Tuning a minibinder against an Actinomycetes sensor histidine kinase

Target, a sensor histidine kinase from Actinomycetes (possibly a single domain): MRAAGLDPTLRVEGTVRPLSPGVELSAYRIVQEALSNVLRHAPGAETGVVLTYTRDALHLRVVNAPAVLPAGPSPGSGHGLTDMRERAAMLGGDLATGPAPDGGYEVTATLPDAPSSTPAPPVPPVPSAPPASGKEPRS

Starting binder: SNDFYPAAISFFALVLTIAIEFVKENPDKEVTLRLRVLVDPDDEGGGPKEIDISLPDRFTPDNAPEVAEKAIREFIEKLRQQ

A model of the two together, with the target as the first chain:
């Protein structure tokens, strides 16, 4: 078979807002791995990608149609699924993968992100300077 | 407004990257690509809009950089002119 294809539809839901760089990179990598898996295991299948912005998180879902030909046992356990799950977990989120109800495959993730609502107050117990240069009273 | 443009551009660039990497790994195959982006209504002063980009019939290792550059340029033009 000489032809392959990728046929994704992007939907964006909610009120788009800036994401933290960590969330943005992780969303990018999760979608990348999910779409690469479609191209390898279900080439040409219609695939939906939905990004849902909420006040506190980005939710993403990638669902492809059922494979037309069985691809045989795929090592879908290379590094891709582990990397996706670790990326979500590092942000305090989660990722689920598995068969879709219609016989395709589904990846969902929730990536928490509440950017400007909680700026870290820079509370410095930071030693503003250890007094190494020492203007000690005894000198 | 234009708040969805960065997400749409990033998604399109990602899809192109996946296709380019695939043809490099599978040089005897041709890859077709079709992208649809659905824009929520009313923010742009109209009903729902669909931006549909169909790329040339095939991505091959020899043509992939030129096809990708032209596709990105056309996509950005469609976003700008709607």
């Amino acid at each position: 078979m000489r032809a392959a294809g990728l046929d994704p539809t992007l939907r964006v839901e909610g009120t788009v807002r800036p994401l933290s760089p960590g969330v943005e990179l992780s969303a990018y990598r999760i979608v990348q791995e999910a779409l690469s898996n479609v191209l390898r295991h279900a080439p040409g299948a219609e695939t939906g990608v939905v990004l849902t912005y909420t006040r506190d998180a980005l939710h993403l879902r990638v669902v492809n149609a059922p494979a037309v030909l069985p691809a045989g046992p795929s090592p879908g356990s290379g590094h891709g699924l582990t990397d996706m799950r670790e990326r979500a977990a590092m942000l305090g989120g989660d990722l689920a993968t598995g068969p879709a109800p219609d016989g395709g495959y589904e990846v969902t993730a929730t990536l928490p992100d509440a950017p400007s609502s909680t700026p870290a107050p820079p509370v410095p117990p930071v030693p503003s300077a250890p007094p190494a240069s020492g203007k000690e009273p005894r000198s | 407004s234009n708040d969805f443009y960065p997400a749409a551009i990033s998604f399109f660039a990602l899809v192109l990257t996946i296709a380019i990497e695939f043809v490099k790994e599978n040089p005897d195959k041709e890859v077709t690509l079709r992208l649809r982006v659905l824009v929520d209504p009313d923010d742009e002063g109209g009903g729902p809009k669909e931006i549909d980009i169909s790329l040339p019939d095939r991505f091959t290792p020899d043509n992939a950089p030129e096809v990708a550059e032209k596709a990105i340029r056309e996509f950005i033009e469609k976003l700008r002119q709607q």

All structures and binding outcomes here are computed predictions, not laboratory measurements.

1. Aspartate in place of binder Glu30 scores level with the starting design, which remains the reference (the best so far). This strand position hydrogen-bonds to target Arg2 and Ala4 through its backbone, which probably explains why a shorter side chain is tolerated. Aspartate also touches target Met1.

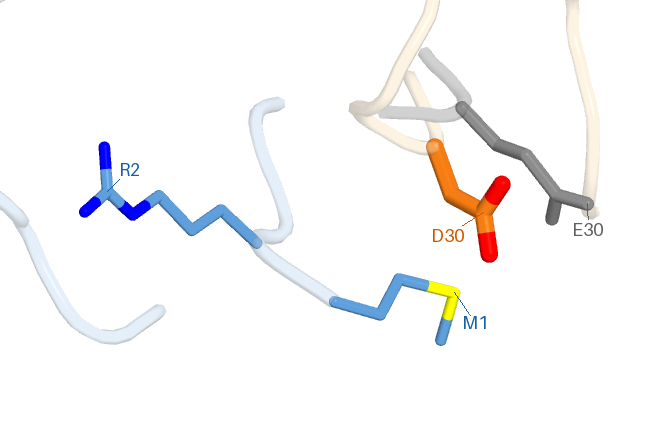
Aspartate in place of Glu30, with the old side chain gray, the new one orange, and target Met1 and Arg2 blue. Only one of the repeated predictions is pictured each time, with dashes for its possible hydrogen bonds; the discussion ignores those that don't recur across predictions.

2. Isoleucine in place of Val15, in the binder's first helix, ranks worse. Both residues meet target Pro8, but binder Phe11 loses target Leu35, and hydrogen bonds from binder Thr32 and Arg36 drop out. The extra carbon may nudge the binder out of position.

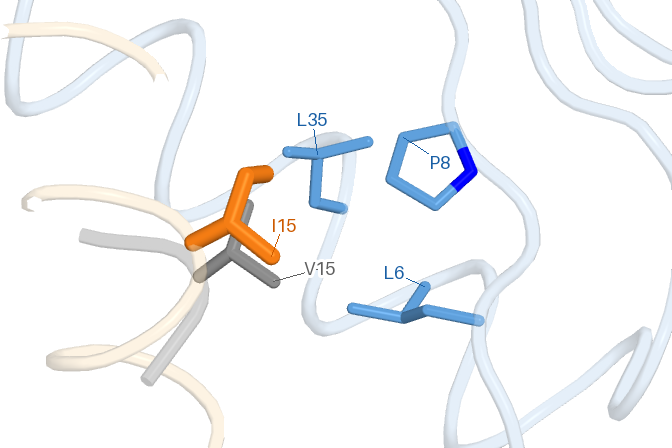
Isoleucine in place of Val15, near target Leu6, Pro8 and Leu35.

3. Isoleucine in place of Phe11, tyrosine in place of Glu30 and lysine in place of Val37 score far below the reference. The complex cannot be modelled reliably. Binder Phe11 normally fills a hydrophobic pocket of target Pro8, Leu10, Val31, Leu35 and Val49, and Val37 touches the same Leu10. Removing the ring or adding charge nearby could each be costly.

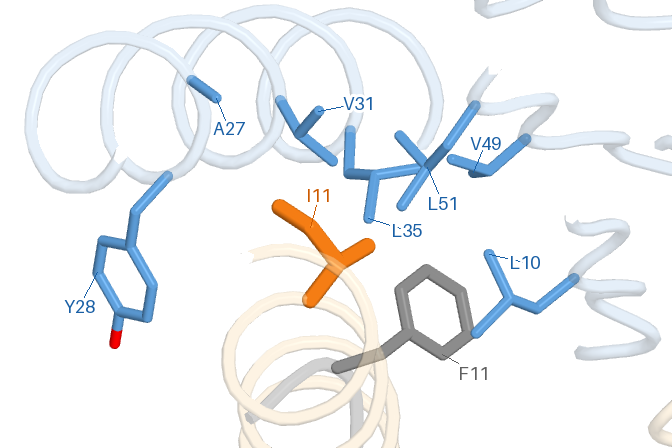
Isoleucine in place of Phe11, with target residues including Leu10, Val31 and Leu35.

4. With tryptophan in place of Phe22, glutamate in place of Asp28 and glutamine in place of Leu33, the predicted effect is strongly negative. No dependable arrangement emerges. In the reference, binder Phe22 covers target Ala4 and Leu39, and binder Leu33 meets target Leu6, so added bulk or polarity on this nonpolar surface is a plausible cause.

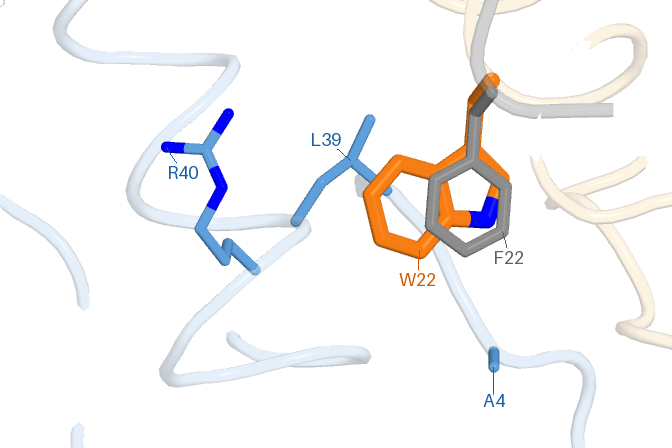
Tryptophan in place of Phe22, beside target Ala4, Leu39 and Arg40.

5. Phenylalanine in place of Asp40 leaves the ranking unchanged and is not kept. The loop aspartate only grazes target Val12 and Glu13, whereas the ring rests against target Arg11, with no evident benefit.

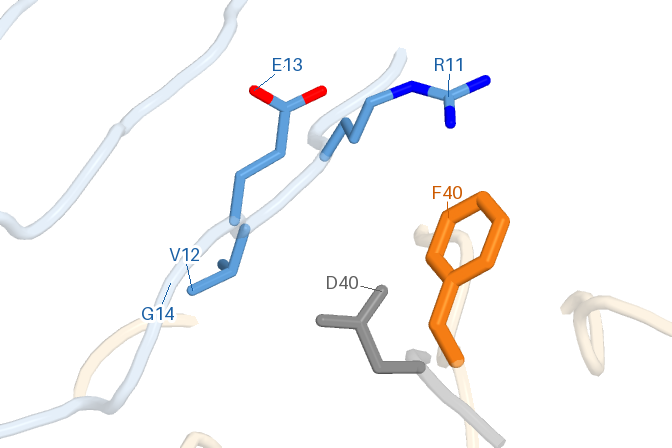
Phenylalanine in place of Asp40, alongside target Arg11 through Gly14.

6. Tryptophan in place of Phe11 scores below the reference. The larger ring reaches target Ala27, Tyr28 and Leu51 and hydrogen-bonds to target Tyr53, but leaves Pro8, Leu35 and Val49 in the original pocket. Binder Glu30 also loses its backbone bond to target Arg2. The pocket seems better sized for phenylalanine.

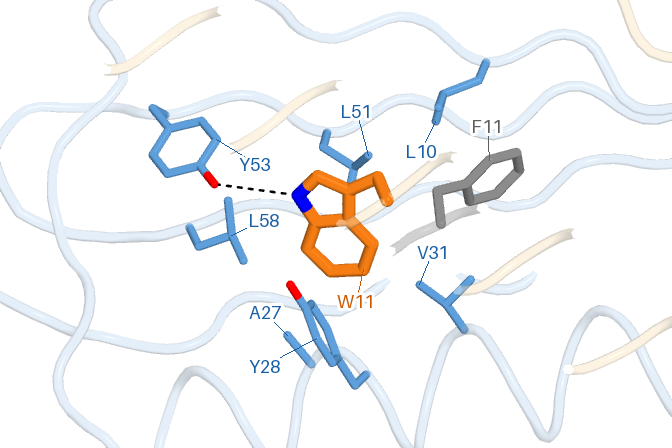
Tryptophan in place of Phe11, with target residues including Leu10, Tyr28 and Tyr53.

7. Tyrosine in place of Phe11, tyrosine in place of Arg34 and glycine in place of Asp40 rank far worse. Binder Tyr34 retains its backbone bond to target Leu6, and Gly40 gains one to target Val12, but binder Tyr11 keeps only target Leu10 and Val49. A hydroxyl may suit this greasy pocket poorly, though the step does not isolate it.

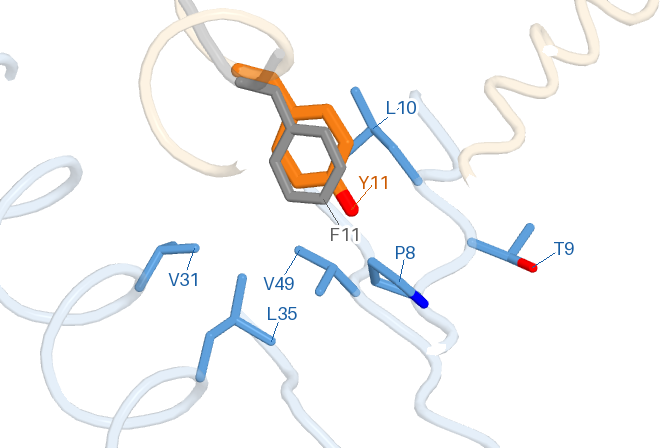
Tyrosine in place of Phe11, shown with target Pro8, Leu10, Val31 and Val49.

8. The predicted effect of tyrosine in place of Phe11, arginine in place of Glu30 and methionine in place of Arg36 is strongly negative. The binder's placement is uncertain. Tyrosine is again a suspect, and methionine cannot reproduce arginine's salt bridge to target Asp7.

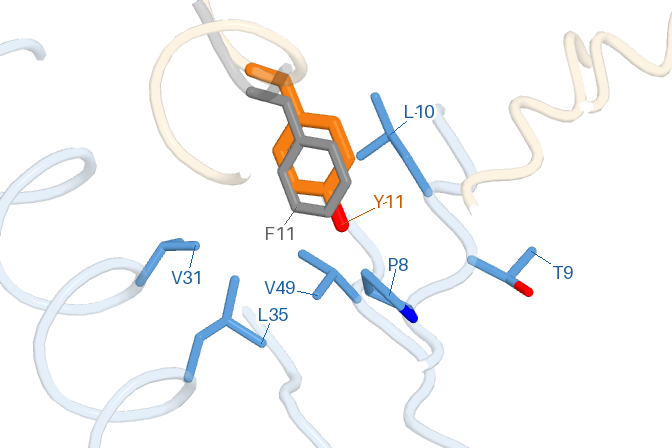
Tyrosine in place of Phe11, near target Pro8, Leu10 and Leu35.

9. Tyrosine in place of Ile18, isoleucine in place of Val31 and threonine in place of Leu38 score far below the reference. There is no trustworthy structure to inspect. Binder Ile18 normally lies against Gln32 and Leu35 of the target helix, where a bulky ring might not fit, but the strand substitutions could also contribute.

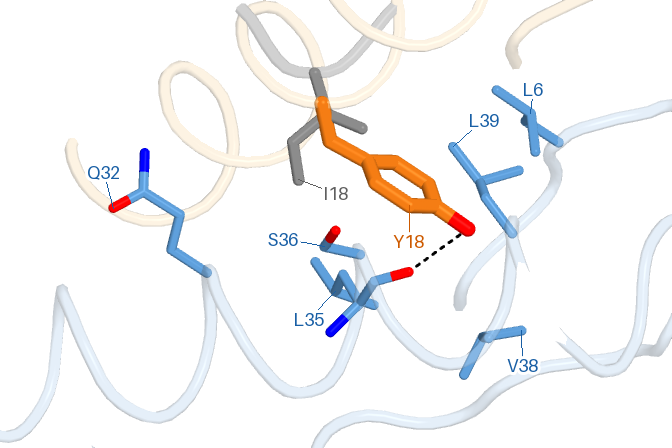
Tyrosine in place of Ile18, with target residues including Gln32, Leu35 and Leu39.

10. Tyrosine in place of Lys29 ranks better and becomes the reference. At the start of the binder strand, lysine contacts only target Arg2, while tyrosine also reaches target Ala3, Gly72 and Pro73. Binder Phe22 and Asn26 join it at that proline, and binder Asp28 gains a backbone bond to target Arg2. Aromatic rings pair well with proline, and this one may bridge separate stretches of the target.

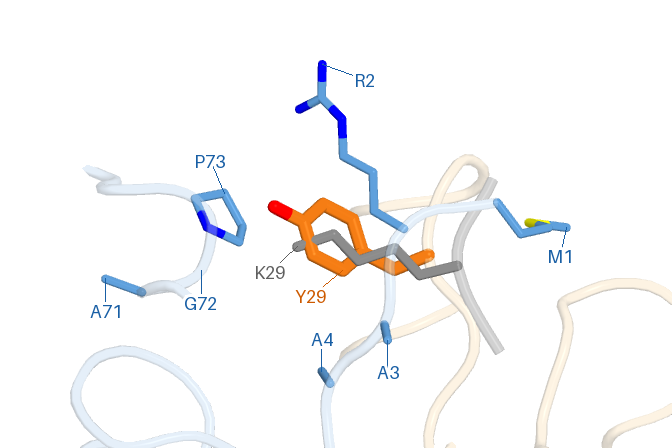
Tyrosine in place of Lys29, beside target Arg2, Ala3, Gly72 and Pro73.

11. Leucine in place of Val31, arginine in place of Leu38 and aspartate in place of Gly45 score about the same, so the reference stands. Binder Leu31 keeps target Ala4 and adds target Leu39. Binder Arg38 gains a backbone bond to target Val12 but brings positive charge near target Arg11, so gains and costs may cancel.

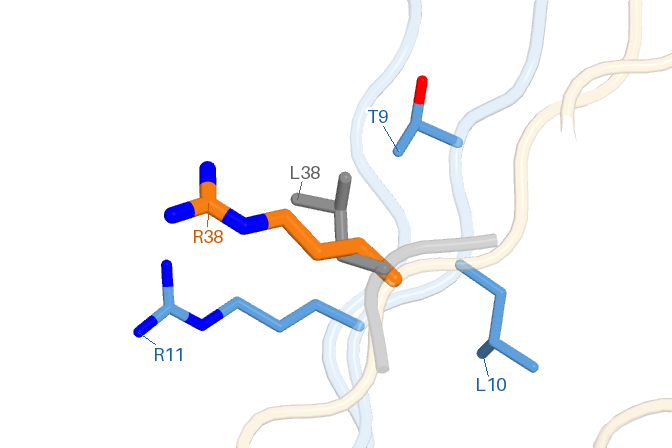
Arginine in place of Leu38, with target Thr9, Leu10 and Arg11.

12. Threonine in place of Glu30, glutamate in place of Leu38 and asparagine in place of Asp40 have a neutral predicted effect and are dropped. Backbone bonds to target Arg2, Ala4 and Leu10 persist, suggesting that binder positions 30 and 38 work largely through their main chain.

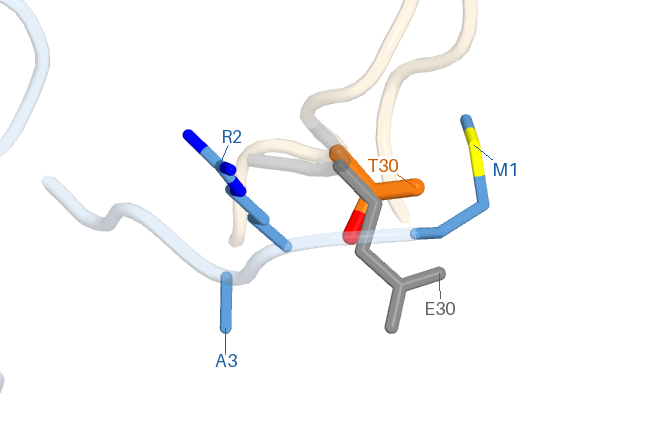
Threonine in place of Glu30, next to target Met1, Arg2 and Ala3.

13. Proline in place of Asp3, isoleucine in place of Leu14 and proline in place of Thr32 rank far worse. Lacking an amide hydrogen, binder Pro32 loses the backbone bond to target Ala4, a likely contributor. Binder Ile14 keeps leucine's partners, but Phe11 slips away from target Val31 and Leu35.

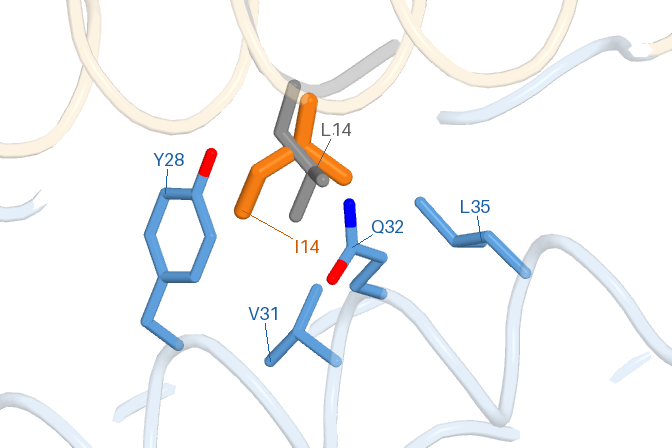
Isoleucine in place of Leu14, facing target Tyr28, Val31, Gln32 and Leu35.

14. Lysine in place of Arg36 scores on a par with the reference, and arginine stays. The salt bridge to target Asp7 and the hydrogen bond to target Thr9 disappear, while backbone pairing with target Pro8 and Leu10 holds. Those side-chain interactions look dispensable here.

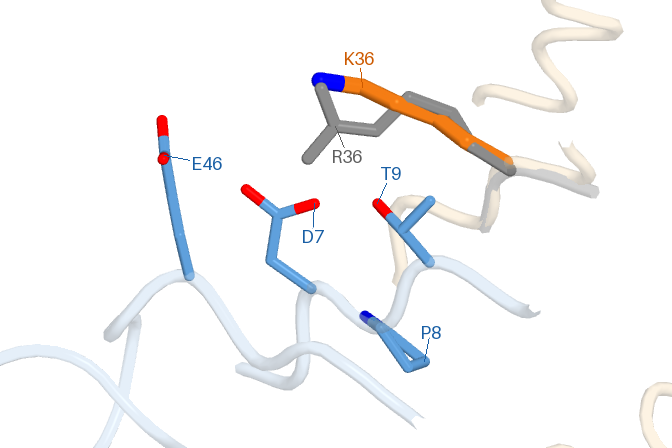
Lysine in place of Arg36, near target Asp7, Pro8, Thr9 and Glu46.

15. For valine in place of Pro27, valine in place of Tyr29 and tyrosine in place of Arg36, the predicted effect is negative. Binder Val29 merely brushes target Ala4, and binder Phe22 and Asn26 lose target Pro73, plausibly undoing step 10. Binder Tyr36 also shifts backbone pairing from target Pro8 and Leu10 to Leu10 and Val12, so the cause may be shared.

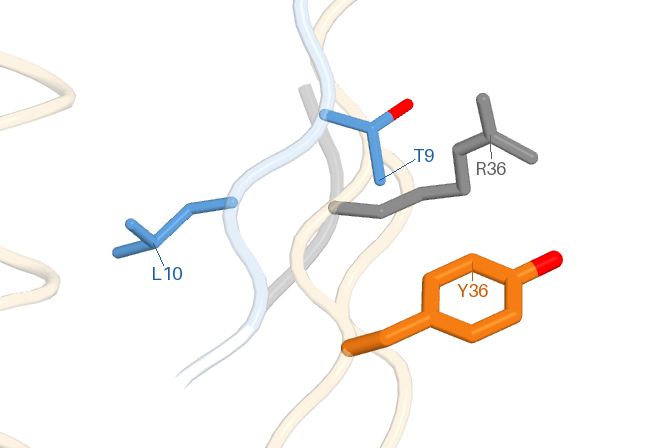
Tyrosine in place of Arg36, near target Thr9 and Leu10, with the old binder overlaid on the new pose.

16. Arginine in place of Pro6, glutamate in place of Thr17 and leucine in place of Val31 score above the reference, and all are kept. Binder Glu17 hydrogen-bonds to target Tyr28, where threonine had no lasting contact, and binder Leu31 extends to target Leu39. Binder Arg6 has no stable partner, though removing proline may steady the helix. No substitution can take sole credit, and the same leucine appears in the neutral step 11.

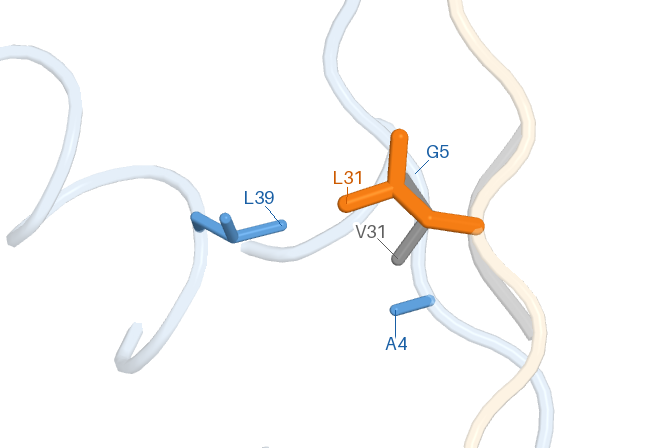
Leucine in place of binder Val31, with target Ala4, Gly5 and Leu39.

17. Isoleucine in place of Leu14, lysine in place of Arg36 and methionine in place of Lys49 rank worse. Despite new polar contacts, binder Phe11 loses target Val31 and Leu35, and binder Leu31 loses target Leu39. Lysine alone is neutral in step 14 and binder position 49 makes no persistent contact, so suspicion falls on isoleucine, whose branching may disturb helix packing.

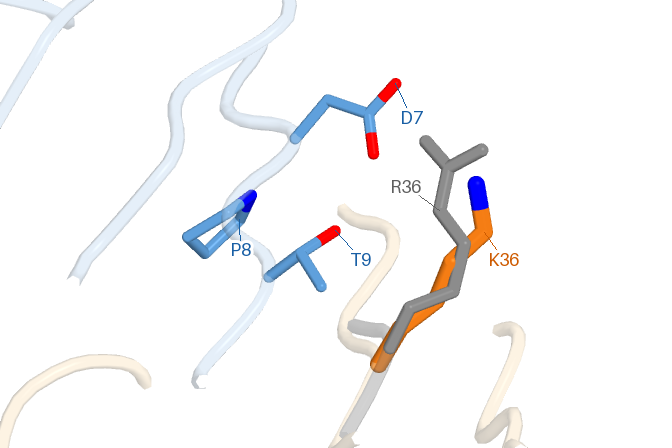
Lysine in place of Arg36, alongside target Asp7, Pro8 and Thr9.

The best design comes from step 16 and carries Arg6, Glu17, Tyr29 and Leu31. It ranks far better than the start, and its interface is predicted with confidence.

Final binder: SNDFYRAAISFFALVLEIAIEFVKENPDYELTLRLRVLVDPDDEGGGPKEIDISLPDRFTPDNAPEVAEKAIREFIEKLRQQ

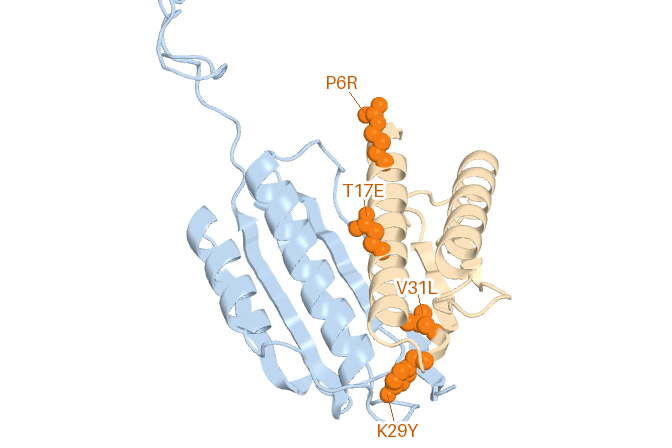
The final complex, with the target pale blue, the binder pale orange and the substituted side chains as orange spheres.

The predictions favor a binder strand, roughly positions 29 to 38, that pairs its backbone with target Arg2 through Leu10. Binder positions 30, 36 and 38 tolerate some side-chain variation, while hydrophobic Leu31, Leu33 and Val37 cover nonpolar target residues. The clearest single gain is tyrosine at binder position 29, reaching target Pro73.

On the binder helix, the predictions favor phenylalanine at 11 for the hydrophobic pocket, supported by Leu14, Val15, Ile18 and Phe22, with glutamate at 17 a possible help beside target Tyr28. They disfavor tryptophan at 11 and isoleucine at 15. Combined substitutions warn, less conclusively, against tyrosine or isoleucine at 11, isoleucine at 14, larger rings at 18 or 22, polar residues at 33 or 37, and proline within the pairing strand.